The surface covered by this nanobody is a helical face of an ESX-1 secretion-associated protein from Saccharomonospora. It mixes acidic and basic side chains with a histidine and small residues such as alanine, glycine and valine.

Target sequence: MTGFFTSNDDLGDIASSVDDIESDVRSVRETWNSGTGDGAAAFATVECGAAFSDVRSGVAALLHDRAVKYAGVAESIREGRSAYERVEDAVSEAIDRVVPDQITDLFGGN

Starting nanobody: QVQLVESGGGLVQVGGSLRLSCVVSGSFLRSAYMGWYRQAPGKRREMVADITSYGRTDYAGSVKGRFTISRDNAKKTSYLQMNNVKPEDTGVYYCRLDGWEDYWGQGTQVTVSS

Predicted complex (target, then binder):
Amino acid sequence: MTGFFTSNDDLGDIASSVDDIESDVRSVRETWNSGTGDGAAAFATVECGAAFSDVRSGVAALLHDRAVKYAGVAESIREGRSAYERVEDAVSEAIDRVVPDQITDLFGGN
Amino acid sequence: QVQLVESGGGLVQVGGSLRLSCVVSGSFLRSAYMGWYRQAPGKRREMVADITSYGRTDYAGSVKGRFTISRDNAKKTSYLQMNNVKPEDTGVYYCRLDGWEDYWGQGTQVTVSS
């Protein structure tokens, strides 16, 4: 594993390669969304259509989270921060999104 | 219940500047990517600028060097600073919040007069 320890140019190249992976994951997500957009309507029952919609949304969410992890890795390489620390920040922020805006307004938010 | 509200559009003279804002109301996934797209009459909607939660930006070639995207996560807002505008920049500008789900604003008109 010599590439990670040789130079700033090597680190820059690695970060750019990770950006490409992130872009590919975003493209897969876009293809998944467009390719499955009518899928729920193809099912004979409302229950099966609804289950498909849940899976479709779940896969899209997982692909987004994966893309964010790669974005965090690339950022960490460029700024010297660990990919784990960036992923933990993103997950922590995602968990905080469960709190409604009404609670935010209680703390005087505008 | 996520809503995106664009503002700052209007009429601007060639070579002028305009700043668009997009405020997210409701639940906000901070890992979401924020972006600006535009649609001119008779054309497809095209990407103008995109910014990740980590601040990495990407621009369409036609606006690179003239437009700047930024975001303020505390205010749930993205900004598009449009400088040295050209007639080709005329169109409806849409903000995008691309997270677990994909959200779009209703659009704001920008018209560049010659």
């Amino acid at each position: 594993m010599t590439g990670f320890f040789t130079s700033n140019d090597d680190l820059g190249d690695i970060a750019s390669s990770v950006d490409d992976i992130e872009s590919d994951v975003r493209s897969v997500r876009e293809t998944w969304n467009s390719g499955t957009g009518d899928g729920a309507a193809a099912f004979a029952t409302v229950e099966c259509g609804a289950a498909f919609s849940d899976v479709r949304s779940g896969v899209a969410a997982l692909l987004h989270d994966r893309a964010v992890k790669y974005a965090g890795v690339a950022e960490s390489i460029r700024e010297g921060r660990s990919a784990y620390e960036r992923v933990e920040d993103a997950v922590s922020e995602a968990i905080d999104r469960v709190v409604p805006d009404q609670i935010t307004d209680l703390f005087g938010g505008n | 219940q996520v809503q995106l509200v664009e503002s700052g559009g209007g009429l601007v003279q060639v070579g002028g500047s305009l700043r668009l804002s997009c405020v997210v109301s409701g639940s906000f996934l901070r890992s979401a990517y924020m972006g600006w797209y535009r649609q001119a009459p008779g054309k497809r909607r095209e990407m103008v600028a995109d910014i990740t939660s980590y601040g990495r930006t990407d621009y369409a070639g036609s606006v690179k060097g003239r437009f700047t995207i930024s975001r303020d996560n505390a205010k749930k807002t993205s900004y598009l600073q449009m400088n040295n505008v050209k007639p080709e920049d005329t169109g409806v500008y849409y903000c995008r919040l691309d997270g677990w789900e994909d959200y779009w604003g209703q659009g704001t008109q920008v018209t560049v007069s010659s």

Residues are numbered sequentially along each chain, without an antibody numbering scheme, and all mutations are in the nanobody. Every structure here is computed, and each change in binding reflects a model's assessment of the interface rather than a measurement.

## Mutant 1: G26R/S31T

G26R/S31T leaves predicted binding essentially unchanged. These CDR1 mutations add a positive charge and a methyl group, but neither the starting nanobody nor the mutant can be placed reliably on the target, so there are no contacts to interpret. The starting sequence remains the best design so far.

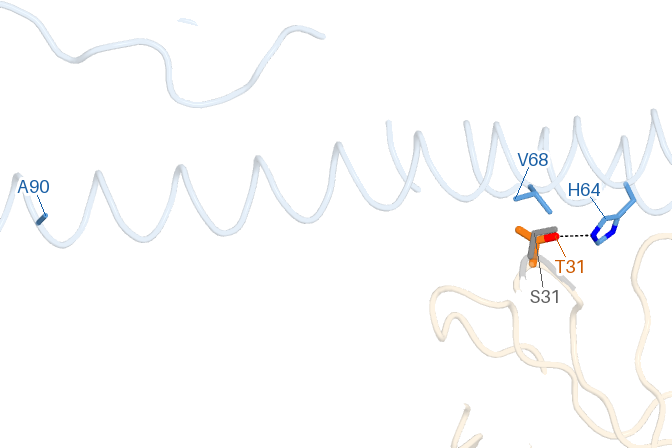
S31T near target His64, Val68 and Ala90, with the old side chain in gray, the new one in orange and target residues in blue. In every panel, a dashed line is a polar contact in that particular model; the description keeps to bonds found in a majority of the models.

## Mutant 2: R30E/Y54F

The R30E/Y54F mutant is predicted to bind more tightly. The nanobody now has a defined placement, with Phe54 of CDR2 lying against target Ala71, Gly72 and Glu75. Small alanine and glycine residues leave room for a flat ring. Glu30 in CDR1 makes no consistent contact, so any benefit from its charge reversal may be indirect. Their contributions cannot be separated, and both are carried forward.

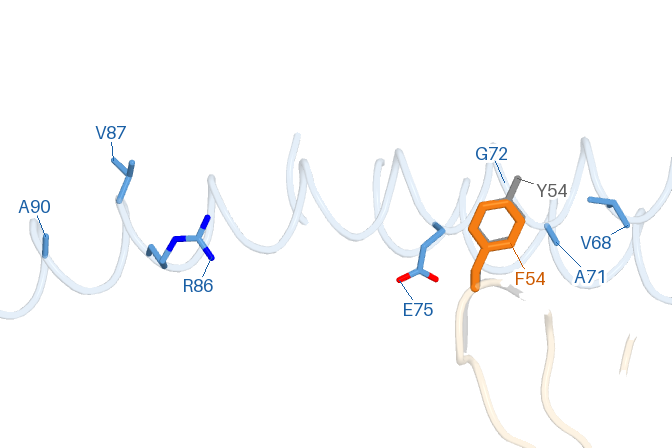
Y54F with nearby target residues, including Ala71, Gly72 and Glu75.

## Mutant 3: F54Y/W100Y

With F54Y/W100Y, predicted affinity rises. The restored Tyr54 covers the same patch as phenylalanine, so the placement does not require Phe54. In CDR3, Tyr100 reproduces the contacts of tryptophan: it rests against target Ala61, His64 and Asp65, hydrogen-bonds to Asp65, and reaches target Arg29 through its backbone. These unchanged contacts do not explain the gain. Both mutations are kept.

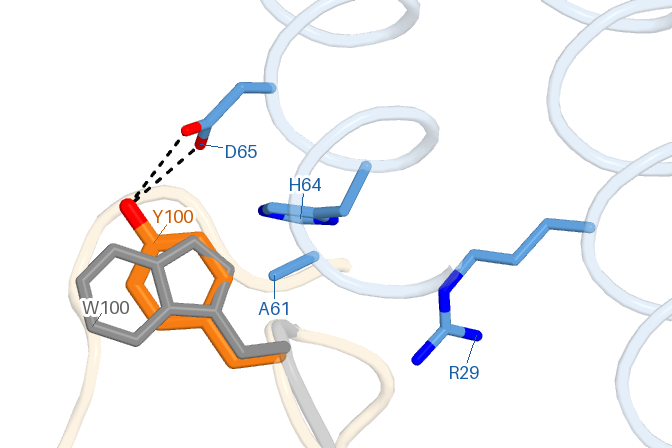
W100Y with target Arg29, Ala61, His64 and Asp65.

## Mutant 4: D98E

D98E gives a far better predicted binder. In CDR3, Asp98 forms salt bridges with target Arg26 and Arg29 but also lies close to target Glu30. Glu98 keeps the bridges without that like-charge approach, probably because its extra methylene places the carboxylate more favorably.

Elsewhere, nanobody Arg96 no longer lies close to target Arg26, and Leu29 meets target His64. Nanobody Tyr33 gains a hydrogen bond to the backbone of target Ala67, and the Tyr100 backbone gains one to target Asn33. This mutant becomes the best design so far.

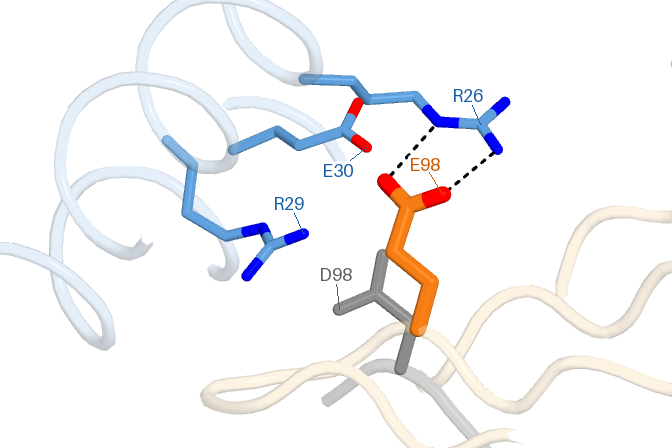
D98E with target Arg26, Arg29 and Glu30.

## Mutant 5: L29I/R56K

Predicted affinity falls sharply with L29I/R56K. In CDR1, the β-branched Ile29 only grazes target His64, which leucine lies firmly against. In CDR2, Lys56 keeps arginine's salt bridge with target Asp19 and now rests against target Arg78. Nanobody Tyr33 also loses its bond to the target Ala67 backbone. A looser CDR1 fit is plausible, but either mutation could be responsible, and neither is kept.

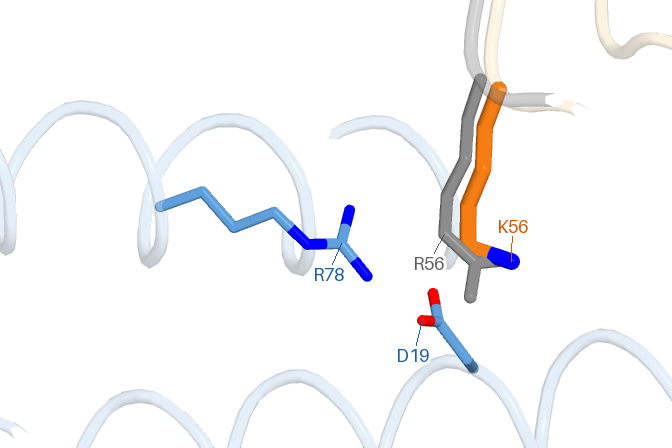
R56K with target Asp19 and Arg78.

## Mutant 6: S31L/Y100W

S31L/Y100W is a poorer predicted binder. Leu31 still touches target Val68 but loses the side-chain and backbone hydrogen bonds that serine makes to target His64. Trp100 retains target Ala61 and Asp65 while giving up His64 and the backbone bonds to Arg29 and Asn33.

Nanobody Gly99 gains a backbone bond to His64, but Leu29 leaves that histidine and Glu101 loses its salt bridge with the target's Arg56. The added bulk may unsettle both loops, and the mutant is dropped.

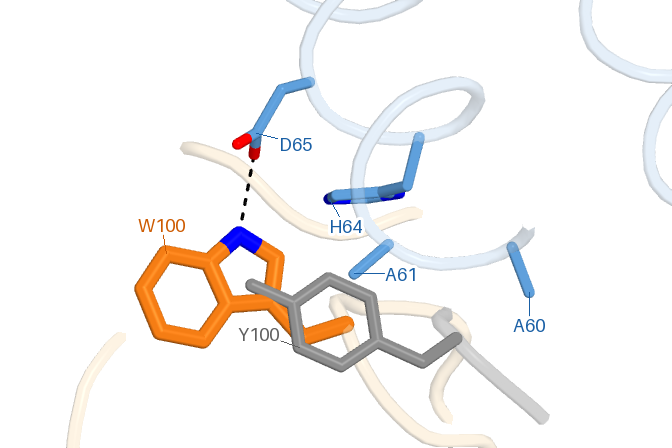
Y100W with target Ala60, Ala61, His64 and Asp65.

## Mutant 7: S31T/S53F

Predicted binding is about the same after S31T/S53F. Threonine has a hydroxyl, as serine does, and preserves the hydrogen bonds to target His64 and the contact with Val68. In CDR2, Ser53 only brushes Val68, and Phe53 finds no lasting partner. Nanobody Glu98 loses its bridge to target Arg29 without an evident net cost. The best design so far is unchanged.

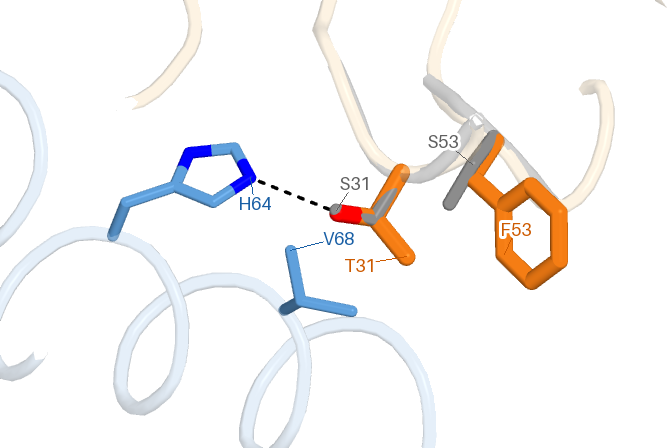
S31T/S53F with target His64 and Val68.

## Mutant 8: S31D/D50N

The S31D/D50N mutant is predicted to bind much more weakly. Asp31 keeps the backbone bond to target His64 and the Val68 contact but loses the side-chain bond. In CDR2, neutral Asn50 offers target Arg26 only a hydrogen bond in place of a salt bridge.

Nanobody Leu29 leaves His64, Tyr100 loses its backbone bonds, and Glu98 approaches target Glu30. A new bridge from nanobody Arg56 to target Glu22 apparently cannot compensate. Both mutations are discarded.

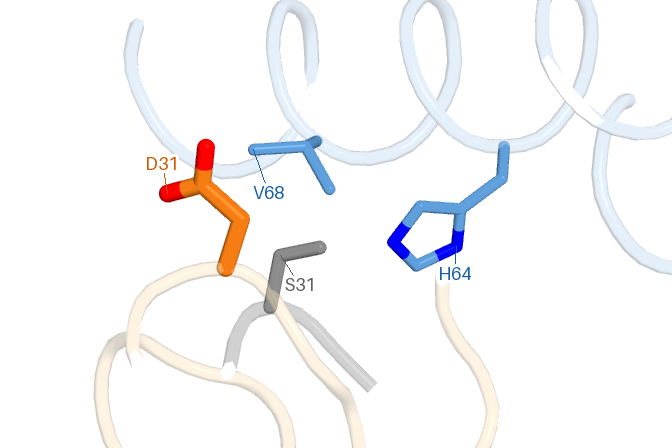
S31D with target His64 and Val68.

## Mutant 9: A32I

A32I alone greatly reduces predicted binding. Alanine and isoleucine both make only marginal contact with target His64, but their CDR1 neighbors change: Leu29 loses its contact with His64, and Ser31 its side-chain bond. Nanobody Tyr100 loses its backbone bond to target Arg29 and Glu98 nears target Glu30, although nanobody Arg56 gains a bridge to target Glu22. The larger, branched side chain probably shifts the loop. Ala32 is retained.

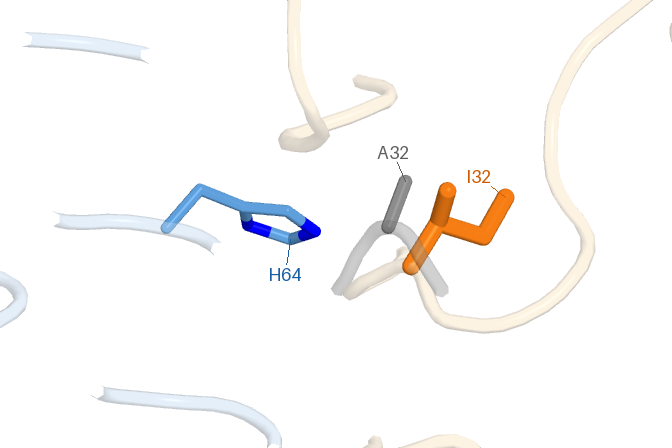
A32I with target His64.

## Mutant 10: D50N/E101V

D50N/E101V causes a large fall in predicted affinity. Asn50 again trades the salt bridge with target Arg26 for a hydrogen bond. In CDR3, Val101 has no steady partner, whereas glutamate pairs with the target's Arg56. Like charges also converge, with nanobody Arg96 near target Arg26 and Glu98 near target Glu30. Nanobody Leu29 leaves His64 and Tyr100 loses its backbone bonds. Removing acids that face arginines is a likely cause, though neither is tested alone, and both acids stay.

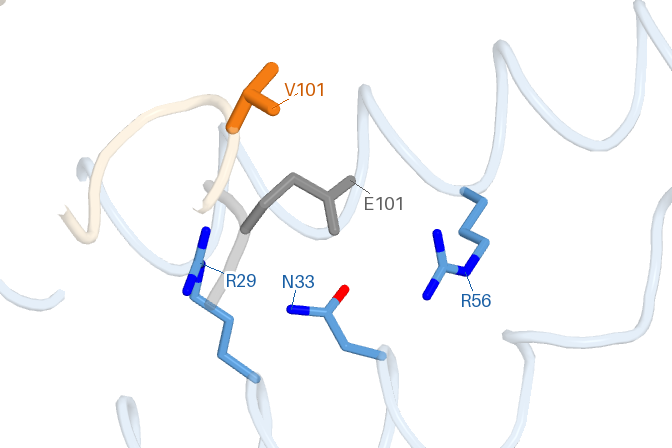
E101V with target Arg29, Asn33 and Arg56.

## Mutant 11: Y33D/E101K

Y33D/E101K is a far poorer predicted binder and can no longer be positioned with confidence. In the best design so far, Tyr33 of CDR1 lies against target Glu22, Arg26, His64 and Val68, hydrogen-bonding to Glu22 and the Ala67 backbone. In that arrangement, aspartate would remove the ring and put an acid near Glu22, while Lys101 would face the target's Arg56. Either could be disruptive, and neither is adopted.

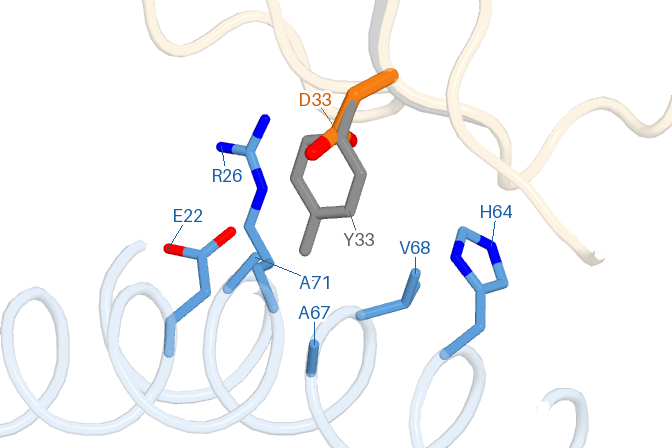
Y33D laid onto the earlier design's pose, with target Glu22, Arg26, His64, Ala67, Val68 and Ala71.

## Mutant 12: R56N/Y100W

For R56N/Y100W, predicted binding is strongly reduced. Nanobody Asn56 lacks arginine's salt bridge with target Asp19 and only skims target Arg26. Trp100 leaves the site at target Ala61, His64 and Asp65 for Lys69, Gly72 and Val73. The whole nanobody sits differently, so these contacts reflect an alternative placement rather than a local adjustment. The mutant is set aside.

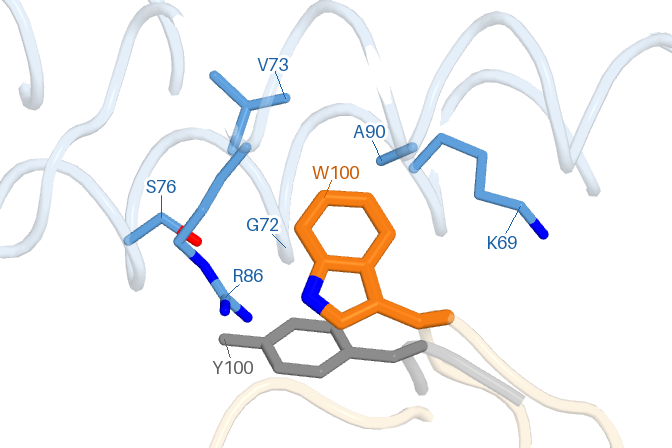
Y100W with the old binder laid onto the new pose, near target residues including Lys69, Gly72 and Val73.

## Mutant 13: Y33S

Y33S lowers predicted affinity. Serine hydrogen-bonds to target Arg26 but has none of tyrosine's packing and loses the bonds to Glu22 and Ala67. Nanobody Arg56 gains a bridge to Glu22 while also approaching the like-charged Arg26. This single mutation suggests that a hydroxyl is insufficient without the ring's reach and surface. Tyr33 stays.

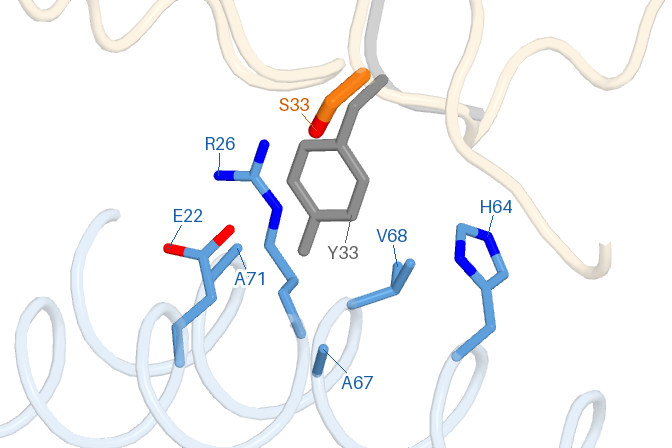
Y33S with target Glu22, Arg26, His64, Ala67, Val68 and Ala71.

## Mutant 14: Y54M/Y100T

Much weaker binding is predicted for Y54M/Y100T. Met54 touches target Ala71 and Glu75 but no longer covers Gly72. The short Thr100 keeps only Ala61, losing His64 and all of tyrosine's hydrogen bonds. Nanobody Leu29 and the Ser31 side chain release His64, and Glu98 nears target Glu30. Nanobody Arg56 shifts from target Arg78 toward Glu22 and Ser23, which seems insufficient to offset the lost aromatic contacts. Both tyrosines are retained.

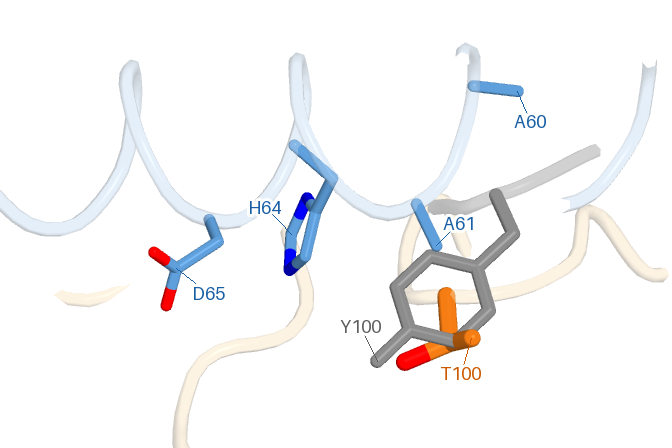
Y100T with target Ala60, Ala61, His64 and Asp65.

## Mutant 15: L29D/Y100W

L29D/Y100W is predicted to bind more weakly. The short, charged Asp29 hardly reaches target His64. Trp100 still lies against target Ala61 and His64 and keeps its backbone bond to Arg29, but loses the bonds to Asn33 and Asp65.

Nanobody Ser31 loses its backbone bond to His64, Tyr33 shifts from target Val68 to Ala67, and Arg56 gains a bridge to target Glu22. Nanobody Glu98 leaves target Arg29 and nears Glu30. Both loops appear less well seated, and neither mutation is kept.

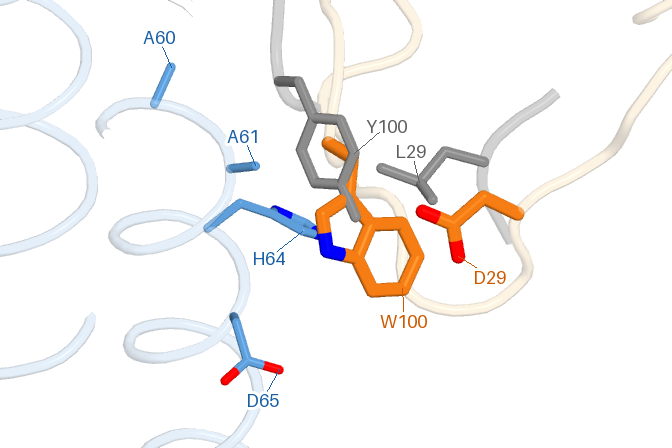
L29D/Y100W with target Ala60, Ala61, His64 and Asp65.

## Mutant 16: Y33Q

With Y33Q, predicted binding is reduced. Glutamine lies against target Arg26 and hydrogen-bonds to it, but misses tyrosine's other partners, Glu22, His64, Ala67 and Val68. Nanobody Glu98 now presses against Arg26, Asp50 loses its bridge to it, and Tyr100 loses its bond to target Asp65. Like serine, glutamine seems unable to span this site, so it is not adopted.

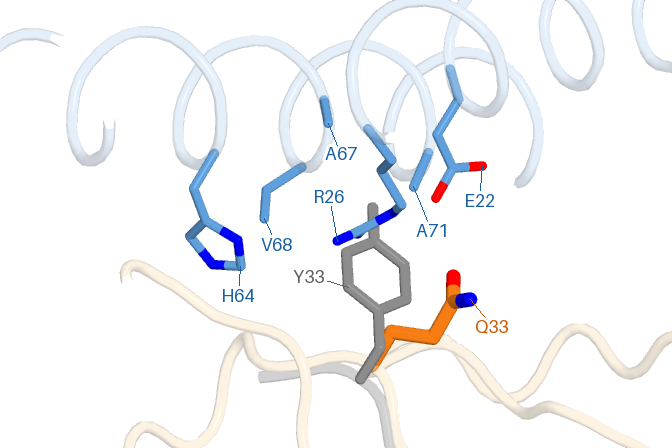
Y33Q with target Glu22, Arg26, His64, Ala67, Val68 and Ala71.

## The best design and what the target favors

Mutant 4 is the best design overall. It differs from the start by R30E/D98E/W100Y, has a confidently modelled interface and is predicted to bind far more tightly.

Final nanobody: QVQLVESGGGLVQVGGSLRLSCVVSGSFLESAYMGWYRQAPGKRREMVADITSYGRTDYAGSVKGRFTISRDNAKKTSYLQMNNVKPEDTGVYYCRLEGYEDYWGQGTQVTVSS

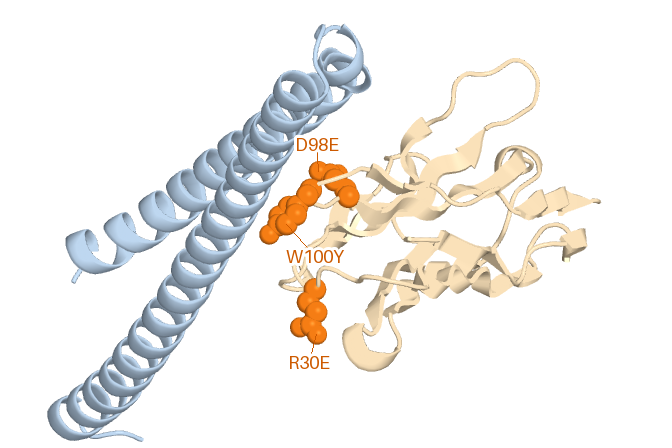
The final complex, with the target in pale blue, the nanobody in pale orange and side chains that differ from the start as orange spheres.

The predictions favor acidic nanobody residues opposite the target's arginines: Asp50 with Arg26, Glu98 with Arg26 and Arg29, Glu101 with Arg56, and Asp102 with Arg29. The clearest evidence is at position 98, where glutamate outperforms aspartate, apparently by avoiding target Glu30. On the nanobody's basic side, Arg56 pairs with target Asp19, and the unmutated Arg96 with target Glu30.

They also favor aromatic rings: Tyr33 between target Glu22 and Val68, Tyr100 at Ala61, His64 and Asp65, and tyrosine or phenylalanine at position 54 over Ala71 and Gly72. Around target His64, the preferred CDR1 has Leu29, a small hydroxyl side chain at 31 and a compact Ala32. Nanobody Glu30 is carried along without a direct contact.

Single mutations argue against isoleucine at 32 and against serine or glutamine at 33. Paired mutations argue, less specifically, against removing the charge at 50, 56 or 101, or replacing Leu29 or Tyr100. The predictions favor keeping this network intact, since a new salt bridge to target Glu22 never makes up for disturbing it.